The target is an RNA pyrophosphohydrolase from Acidimicrobiales, and the binder is a nanobody.

Target sequence: MIPACCQLGTLDNVAATFRAGVIIVVEHSDGSVLSCERGDIAGAWQLPQGGIDEGETPVAAAWRELEEETGLTSAEVQLSACSDDWTLYELPQGHGLGRHLGQAHRWFRFVVTHDSIQPTVDGNEFVNWSWMRPSDLVDVVAEFRRAGYEAMLLNDDGWHDV

Starting binder: QVQLQESGGGLVQAGGSLRLSCAASAAINRNYYVGWYRQAPGKERAAAAAADSDGYTRAADSVKGRFTISRDNAKNTVYLQMNSLKPEDTAVYYCAAESPKNPGLFYWGQGTQVTVSS

Backbone model:
């Protein structure tokens, strides 16, 4: 049976209300995860993420966003798991410039193939990177992201091994 | 990082027009949402006009039909054309750009004063 994360999902209703995207978890051999510092607010950390393009499967979007945001490819990481379902959050107060109320994400976990990989952040939206313990990352992410991060980073539930 | 700088503010009589410009220090590609916010004395900052990456525009009800947002990607500049100005349009106007990939990630200008006298 093909895992749900590898099938083209239905995006129509999500795109009308929530922007559909993926969140990238790159796991170091010591269990820490690759975290990125936002360029707009010093000290604000989060996981790499990005939108799913029209006609793109969630897993294809995950590989594309991984490379775009961190420079990493299948030469450096291997896909190990994906989320069983979407996580959603609304944007603070609903006052953003875009049309969507919030974002809906499928999650993808990659493991490093060797410990010496060197990510390259885009230098604009993300200006730094670090390996962080999952609990530390959950403690520092913006409040509207925290529930999804807790659910996906601090529990084994909701993941499907690939 | 993207830095935004507004210009074109000033004093204008009611019924007049003014065009605000917002220059970016780095490329704002076609994929960024852009907008203009304003803050009148004693009020909270509120959105006046916004443009999605695909050219769809929105304006607050109080300025619909009078304010038009546009962008020139070759010049990396965002504009706000303000027509039929009223004294209640008096405010500091801020240019903003938001990443659609990372919502809540805003770049802000420093603001430009618009004063509409009767």

The target site includes acidic helix residues E65, E68 and E69, strand residues R19 and R38, and loops carrying D40, L97, R99 and E125. Numbering runs sequentially along each chain and follows no antibody scheme. Every structure and outcome here is computed, and none has been confirmed by experiment.

## Y33F

Q: Binder Y33, in CDR1, rests against target L97 and G98. Is Y33F predicted to hurt binding?

A: Yes, it hurts predicted binding, so the starting design stays. The mutant cannot be placed reliably on the target. Phenylalanine lacks only tyrosine's hydroxyl, which suggests that a polar group matters here.

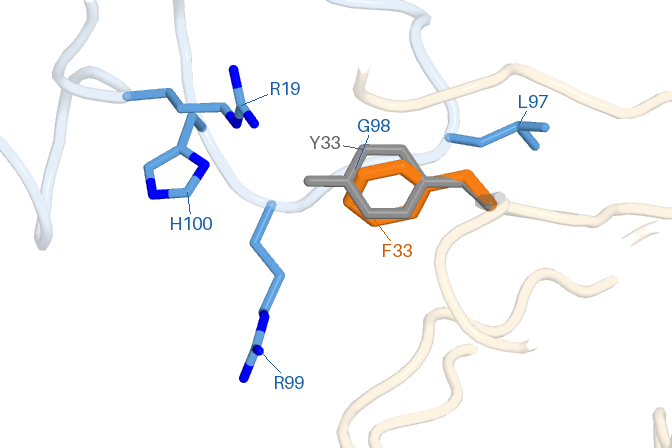
Y33F overlaid on the earlier pose near target L97 and G98, with the old side chain gray, the new one orange and target residues blue. Dashes in these pictures mark polar contacts in a single prediction; the text counts only contacts that most of the models share.

## A50R and E98S

Q: Binder A50 touches target L97, while binder E98 touches target G96 and hydrogen-bonds to the L97 backbone. Should we expect the A50R, E98S mutant to bind worse than the best design so far?

A: Yes, worse, and it is dropped. No dependable pose emerges. Arginine may crowd the target's leucine, or serine may be too short to reach its backbone.

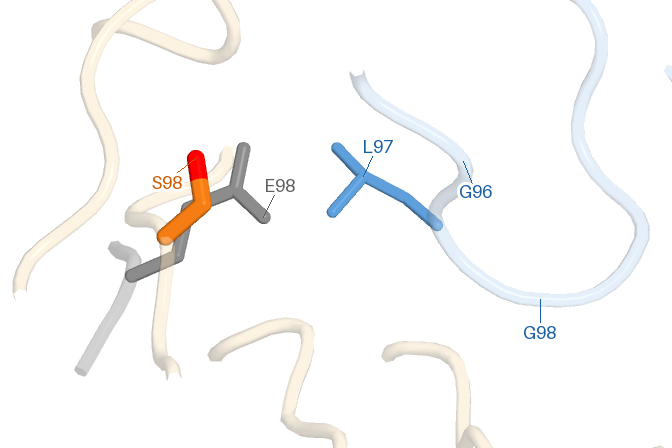
E98S beside target G96, L97 and G98.

## R58N, K101R and G104W

Q: Binder R58 contacts target L97 and R99. In CDR3, K101 forms salt bridges with target E65 and E68, and the G104 backbone hydrogen-bonds to target R38. Does the R58N, K101R, G104W mutant outperform the best design so far in predicted binding?

A: No, it underperforms. With simultaneous replacements and an uncertain pose, the cause cannot be singled out.

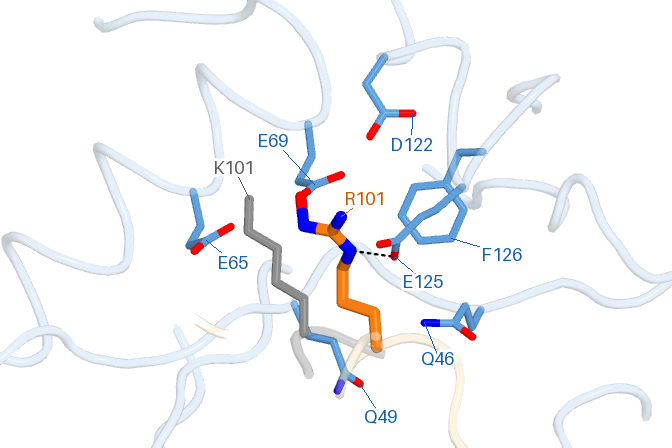
K101R near target Q49, E65 and E69.

## P100V

Q: Binder P100, in CDR3, lies against target R19, and its backbone hydrogen-bonds to target R19 and Q103. Does P100V represent an improvement in predicted binding?

A: Yes, an improvement, and it is carried forward. Valine still touches R19 and bonds to Q103, although the R19 hydrogen bond disappears, as does one from binder Y107 to target N124. The contacts do not explain the gain; removing proline's rigid ring may let the loop settle more comfortably.

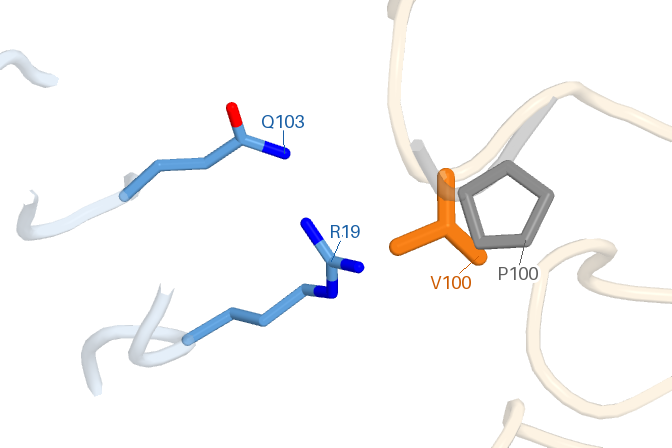
P100V with target R19 and Q103.

## D52S, P103D and F106V

Q: Binder D52 forms a salt bridge with target R99, binder P103 touches target L91 and Q103, and binder F106 touches target L97. Is the D52S, P103D, F106V mutant predicted to strengthen or weaken binding?

A: It is predicted to weaken it greatly. The pose is unreliable, but losing a charge pair, placing a carboxylate beside leucine and shrinking a hydrophobic side chain could each contribute.

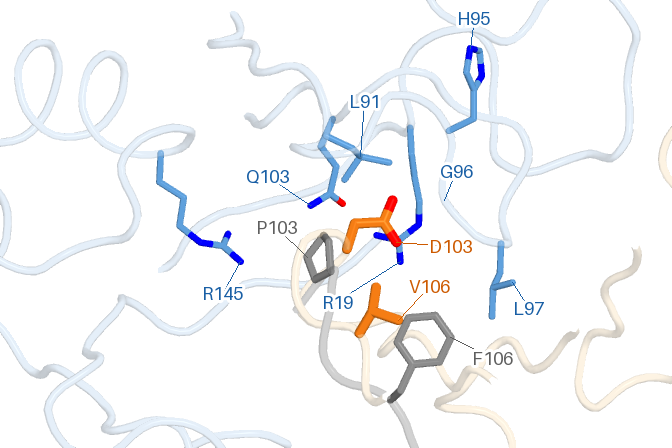
P103D and F106V near target L91, L97 and Q103.

## V34M and A59L

Q: Binder V34, in CDR1, only grazes target L97, and A59, in CDR2, has no consistent contact. Can the V34M, A59L mutant out-bind the best design so far?

A: Yes, it is predicted to, and both replacements are kept. M34 still only grazes L97 and L59 finds no regular partner in this prediction, but binder Y107 regains its bond to the target N124 backbone. The benefit may be indirect, through the nanobody's own packing.

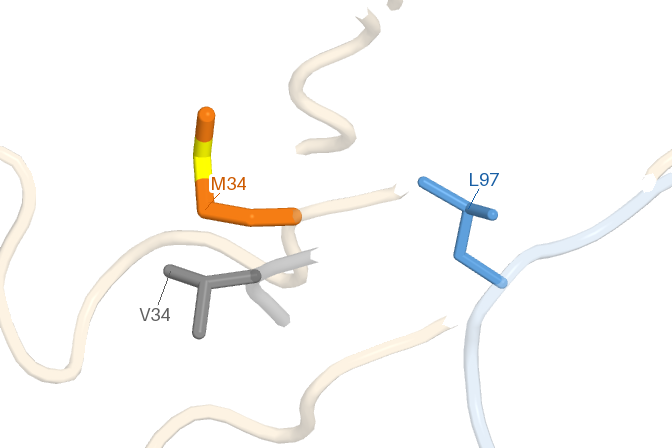
V34M near target L97.

## D54G and R58N

Q: In CDR2, D54 forms a salt bridge with target R99, while R58 lies against that arginine and bonds to the target backbone at L97 and G98. Are D54G and R58N together expected to hurt binding?

A: Yes, they hurt predicted binding. Neither new residue holds a lasting contact, probably because both are shorter. New contacts from binder F106 and Y107 to target D40 apparently do not compensate.

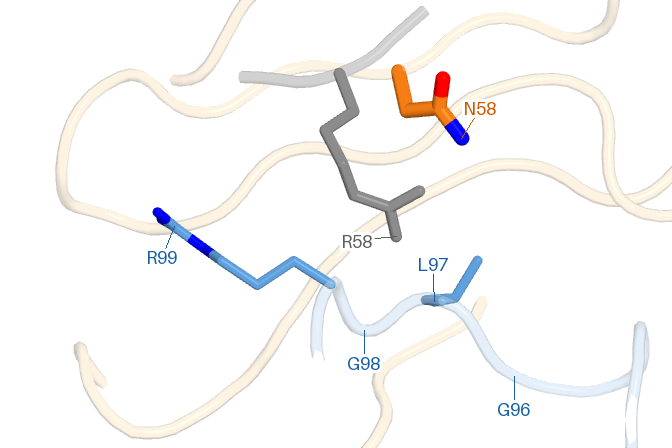
R58N beside target L97, G98 and R99.

## Y33H

Q: Binder Y33 still rests on target L97 and G98. Should the Y33H mutant bind worse than the best design so far?

A: No, it is predicted to bind better, and the replacement stays. Histidine keeps both contacts, while binder R58 gains a hydrogen bond to target G96 and binder F106 gains one to target D40. Given phenylalanine's result, a ring with a polar group seems to suit this spot.

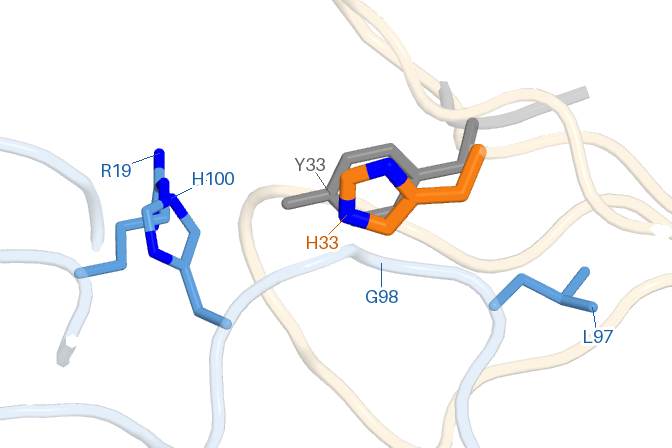
Y33H with target R19, L97 and G98.

## R30K

Q: Binder R30, in CDR1, makes no sustained target contact. Does R30K outperform the best design so far in modelled binding?

A: No, they perform alike, so arginine remains. Lysine also finds no partner, and binder Y32 stops packing against target E125. Keeping the charge at a peripheral position probably changes little.

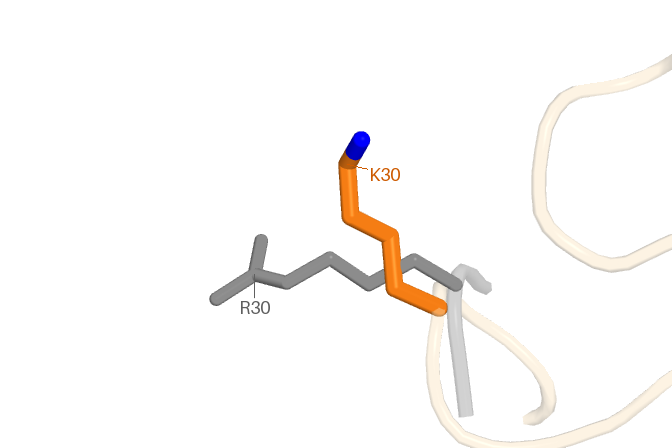
R30K, with no target residue close enough to draw.

## G35I, D54Y and G104E

Q: Binder G35 brushes target L97, binder D54 pairs with target R99, and the binder G104 backbone bonds to target R38. Does the G35I, D54Y, G104E mutant improve predicted binding?

A: No, it is a large regression. Without a trustworthy pose, the reasons are tentative: tyrosine cannot keep the salt bridge, and replacing the glycines may cause crowding or bury a charge.

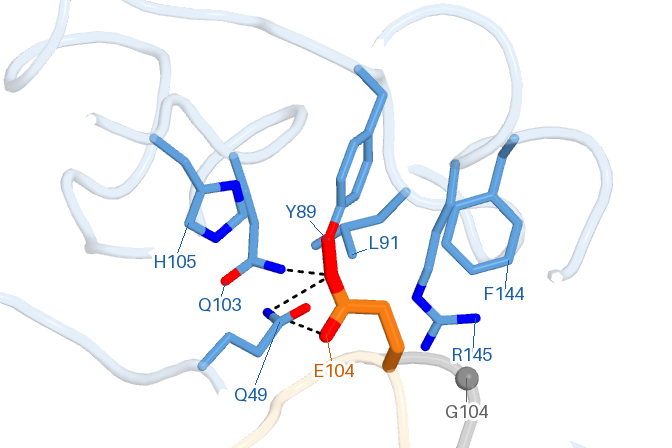
G104E near target L91, F144 and R145.

## L105F

Q: Binder L105, in CDR3, nestles against target R38, D40 and E125. Is L105F predicted to strengthen or weaken binding?

A: It is predicted to weaken it. Phenylalanine trades R38 for target G39. The binder P103 backbone switches from target R145 to R38, and binder Y32 loses its hold on E125. The larger ring seems to fit only by disturbing its neighbours.

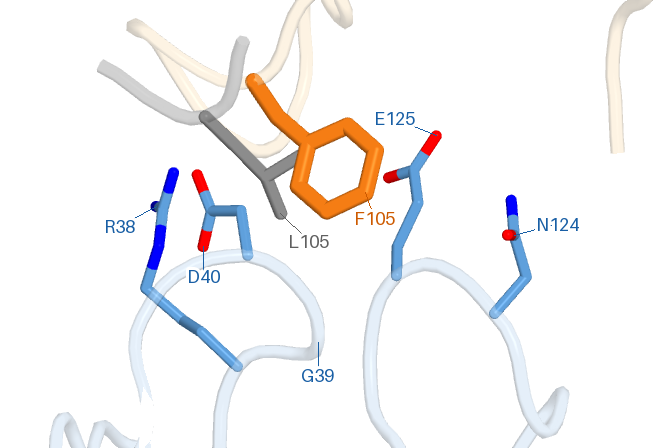
L105F among target R38, G39, D40 and E125.

## K101S

Q: Binder K101 now forms salt bridges with target E65, E68 and E69, touches target G50 and bonds through its backbone to target Q49. Can the K101S mutant out-bind the best design so far?

A: No, its predicted binding falls far short. Serine retains only the backbone bond. This lone replacement strongly suggests that the acidic cluster needs a long, positively charged partner.

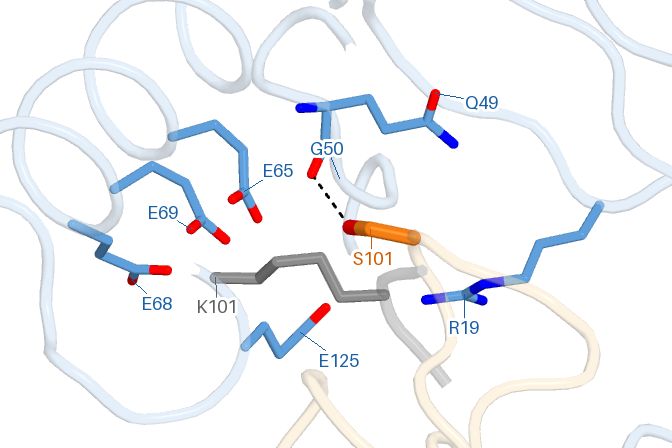
K101S with target Q49, E65, E68 and E69.

## G35D, L59V and G104M

Q: Binder G35 skims target L97, while the backbones of binder L59 and G104 now bond to target D12 and R38, respectively. Does combining G35D, L59V and G104M hurt predicted binding?

A: Yes, severely. Binder D35 gains a salt bridge to target R99, and M104 adds packing against target P92, H95 and F144. However, V59 loses the D12 bond, and binder H33 shifts from target L97 and G98 to R99. The new charge may disrupt the fit around this loop, though its effect is not isolated.

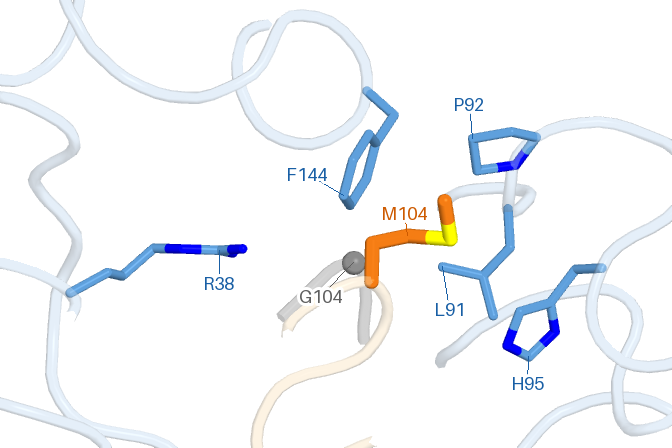
G104M with target R38, P92, H95 and F144.

## L105T

Q: Binder L105 lies against target R38, D40 and E125. Should we expect the L105T mutant to bind worse than the best design so far?

A: Yes, far worse. Threonine hydrogen-bonds to R38 and D40 but no longer reaches E125, and binder P103 and G104 lose their backbone bonds to target R145 and R38. Since phenylalanine also fares worse, leucine's shape appears to matter more than polar bonding, even among charged neighbours.

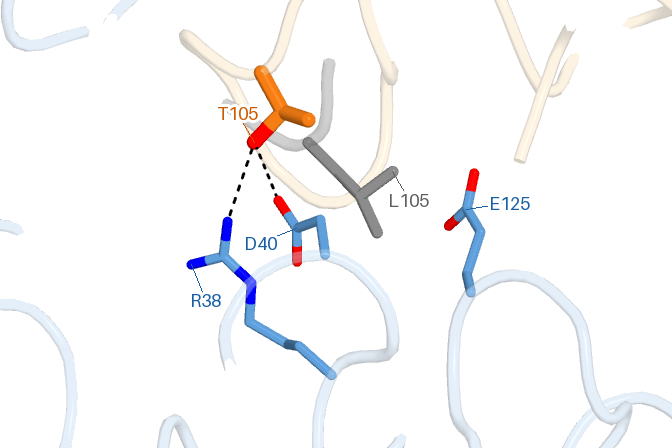
L105T with target R38, D40 and E125.

## G104Q, F106Y and Y107W

Q: In CDR3, G104 bonds to target R38, F106 contacts target D40, H95 and L97, and Y107 bonds to target N124. Is the G104Q, F106Y, Y107W mutant predicted to outperform the best design so far at binding?

A: Yes, it outperforms, and all three replacements are kept. Q104 retains the backbone bond and reaches target P92 and F144, Y106 keeps only L97, and W107 lies on target G39 and D40. Binder R58 also gains a salt bridge to target D12. Broader packing may explain the gain, but no single replacement can take the credit.

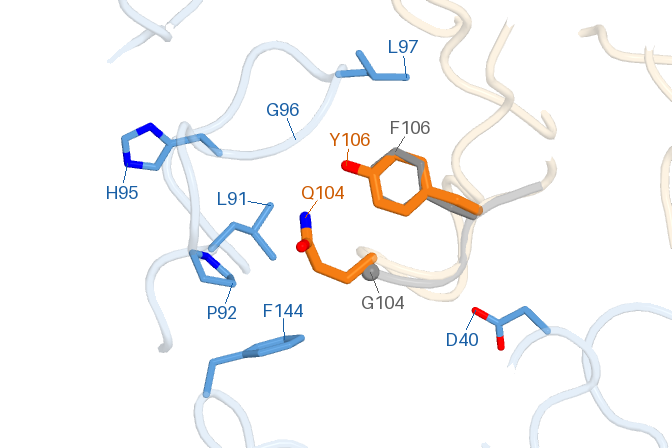
G104Q and F106Y near target P92, L97 and F144.

## D52L and E98M

Q: Binder D52 touches target G98 and pairs with target R99, while binder E98 hydrogen-bonds to the target L97 backbone. Does the D52L, E98M mutant represent an improvement in predicted binding?

A: No, a steep regression. Both new side chains still touch the loop, but the salt bridge and hydrogen bond vanish, as do the bonds from binder Y32 to target N124 and E125. Nonpolar contact seems a poor substitute for these carboxylates.

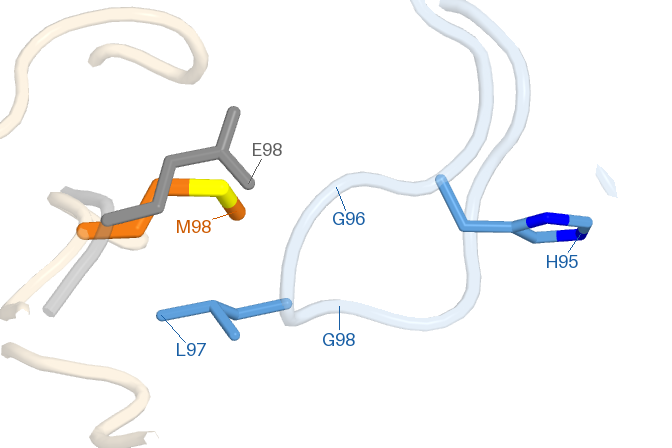
E98M beside target G96 and L97.

## The best design and its interface

The best design overall carries Y33H, V34M, A59L, P100V, G104Q, F106Y and Y107W. It is predicted to bind far better than the start, with a confidently modelled interface.

Final binder: QVQLQESGGGLVQAGGSLRLSCAASAAINRNYHMGWYRQAPGKERAAAAAADSDGYTRLADSVKGRFTISRDNAKNTVYLQMNSLKPEDTAVYYCAAESVKNPQLYWWGQGTQVTVSS

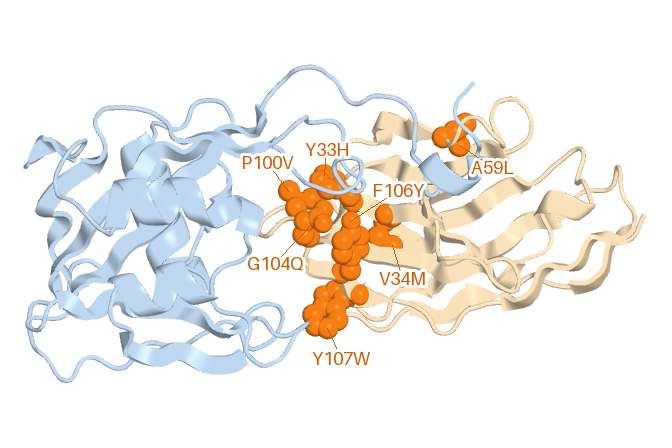
The final complex, with the target pale blue, the binder pale orange and side chains that differ from the start as orange spheres.

In CDR3, the predictions most clearly favor lysine at 101, facing target E65, E68 and E69, and leucine at 105, against target R38, D40 and E125. They prefer valine to proline at binder position 100, and favor Q104, Y106 and W107 as a set.

Around the target loop from G96 to R99, they favor a polar ring at binder position 33, with histidine the best of those tried. Combined replacements suggest keeping binder D52 and D54 acidic for target R99, and retaining binder R58 and E98 to hydrogen-bond to the loop's backbone. Binder M34 and L59 help as a pair.

The predictions argue against phenylalanine at binder position 33, a short neutral residue at 101, an aromatic or small polar residue at 105, and stripping away the carboxylates that face the loop. New contacts offer little assurance when established ones are lost along the way.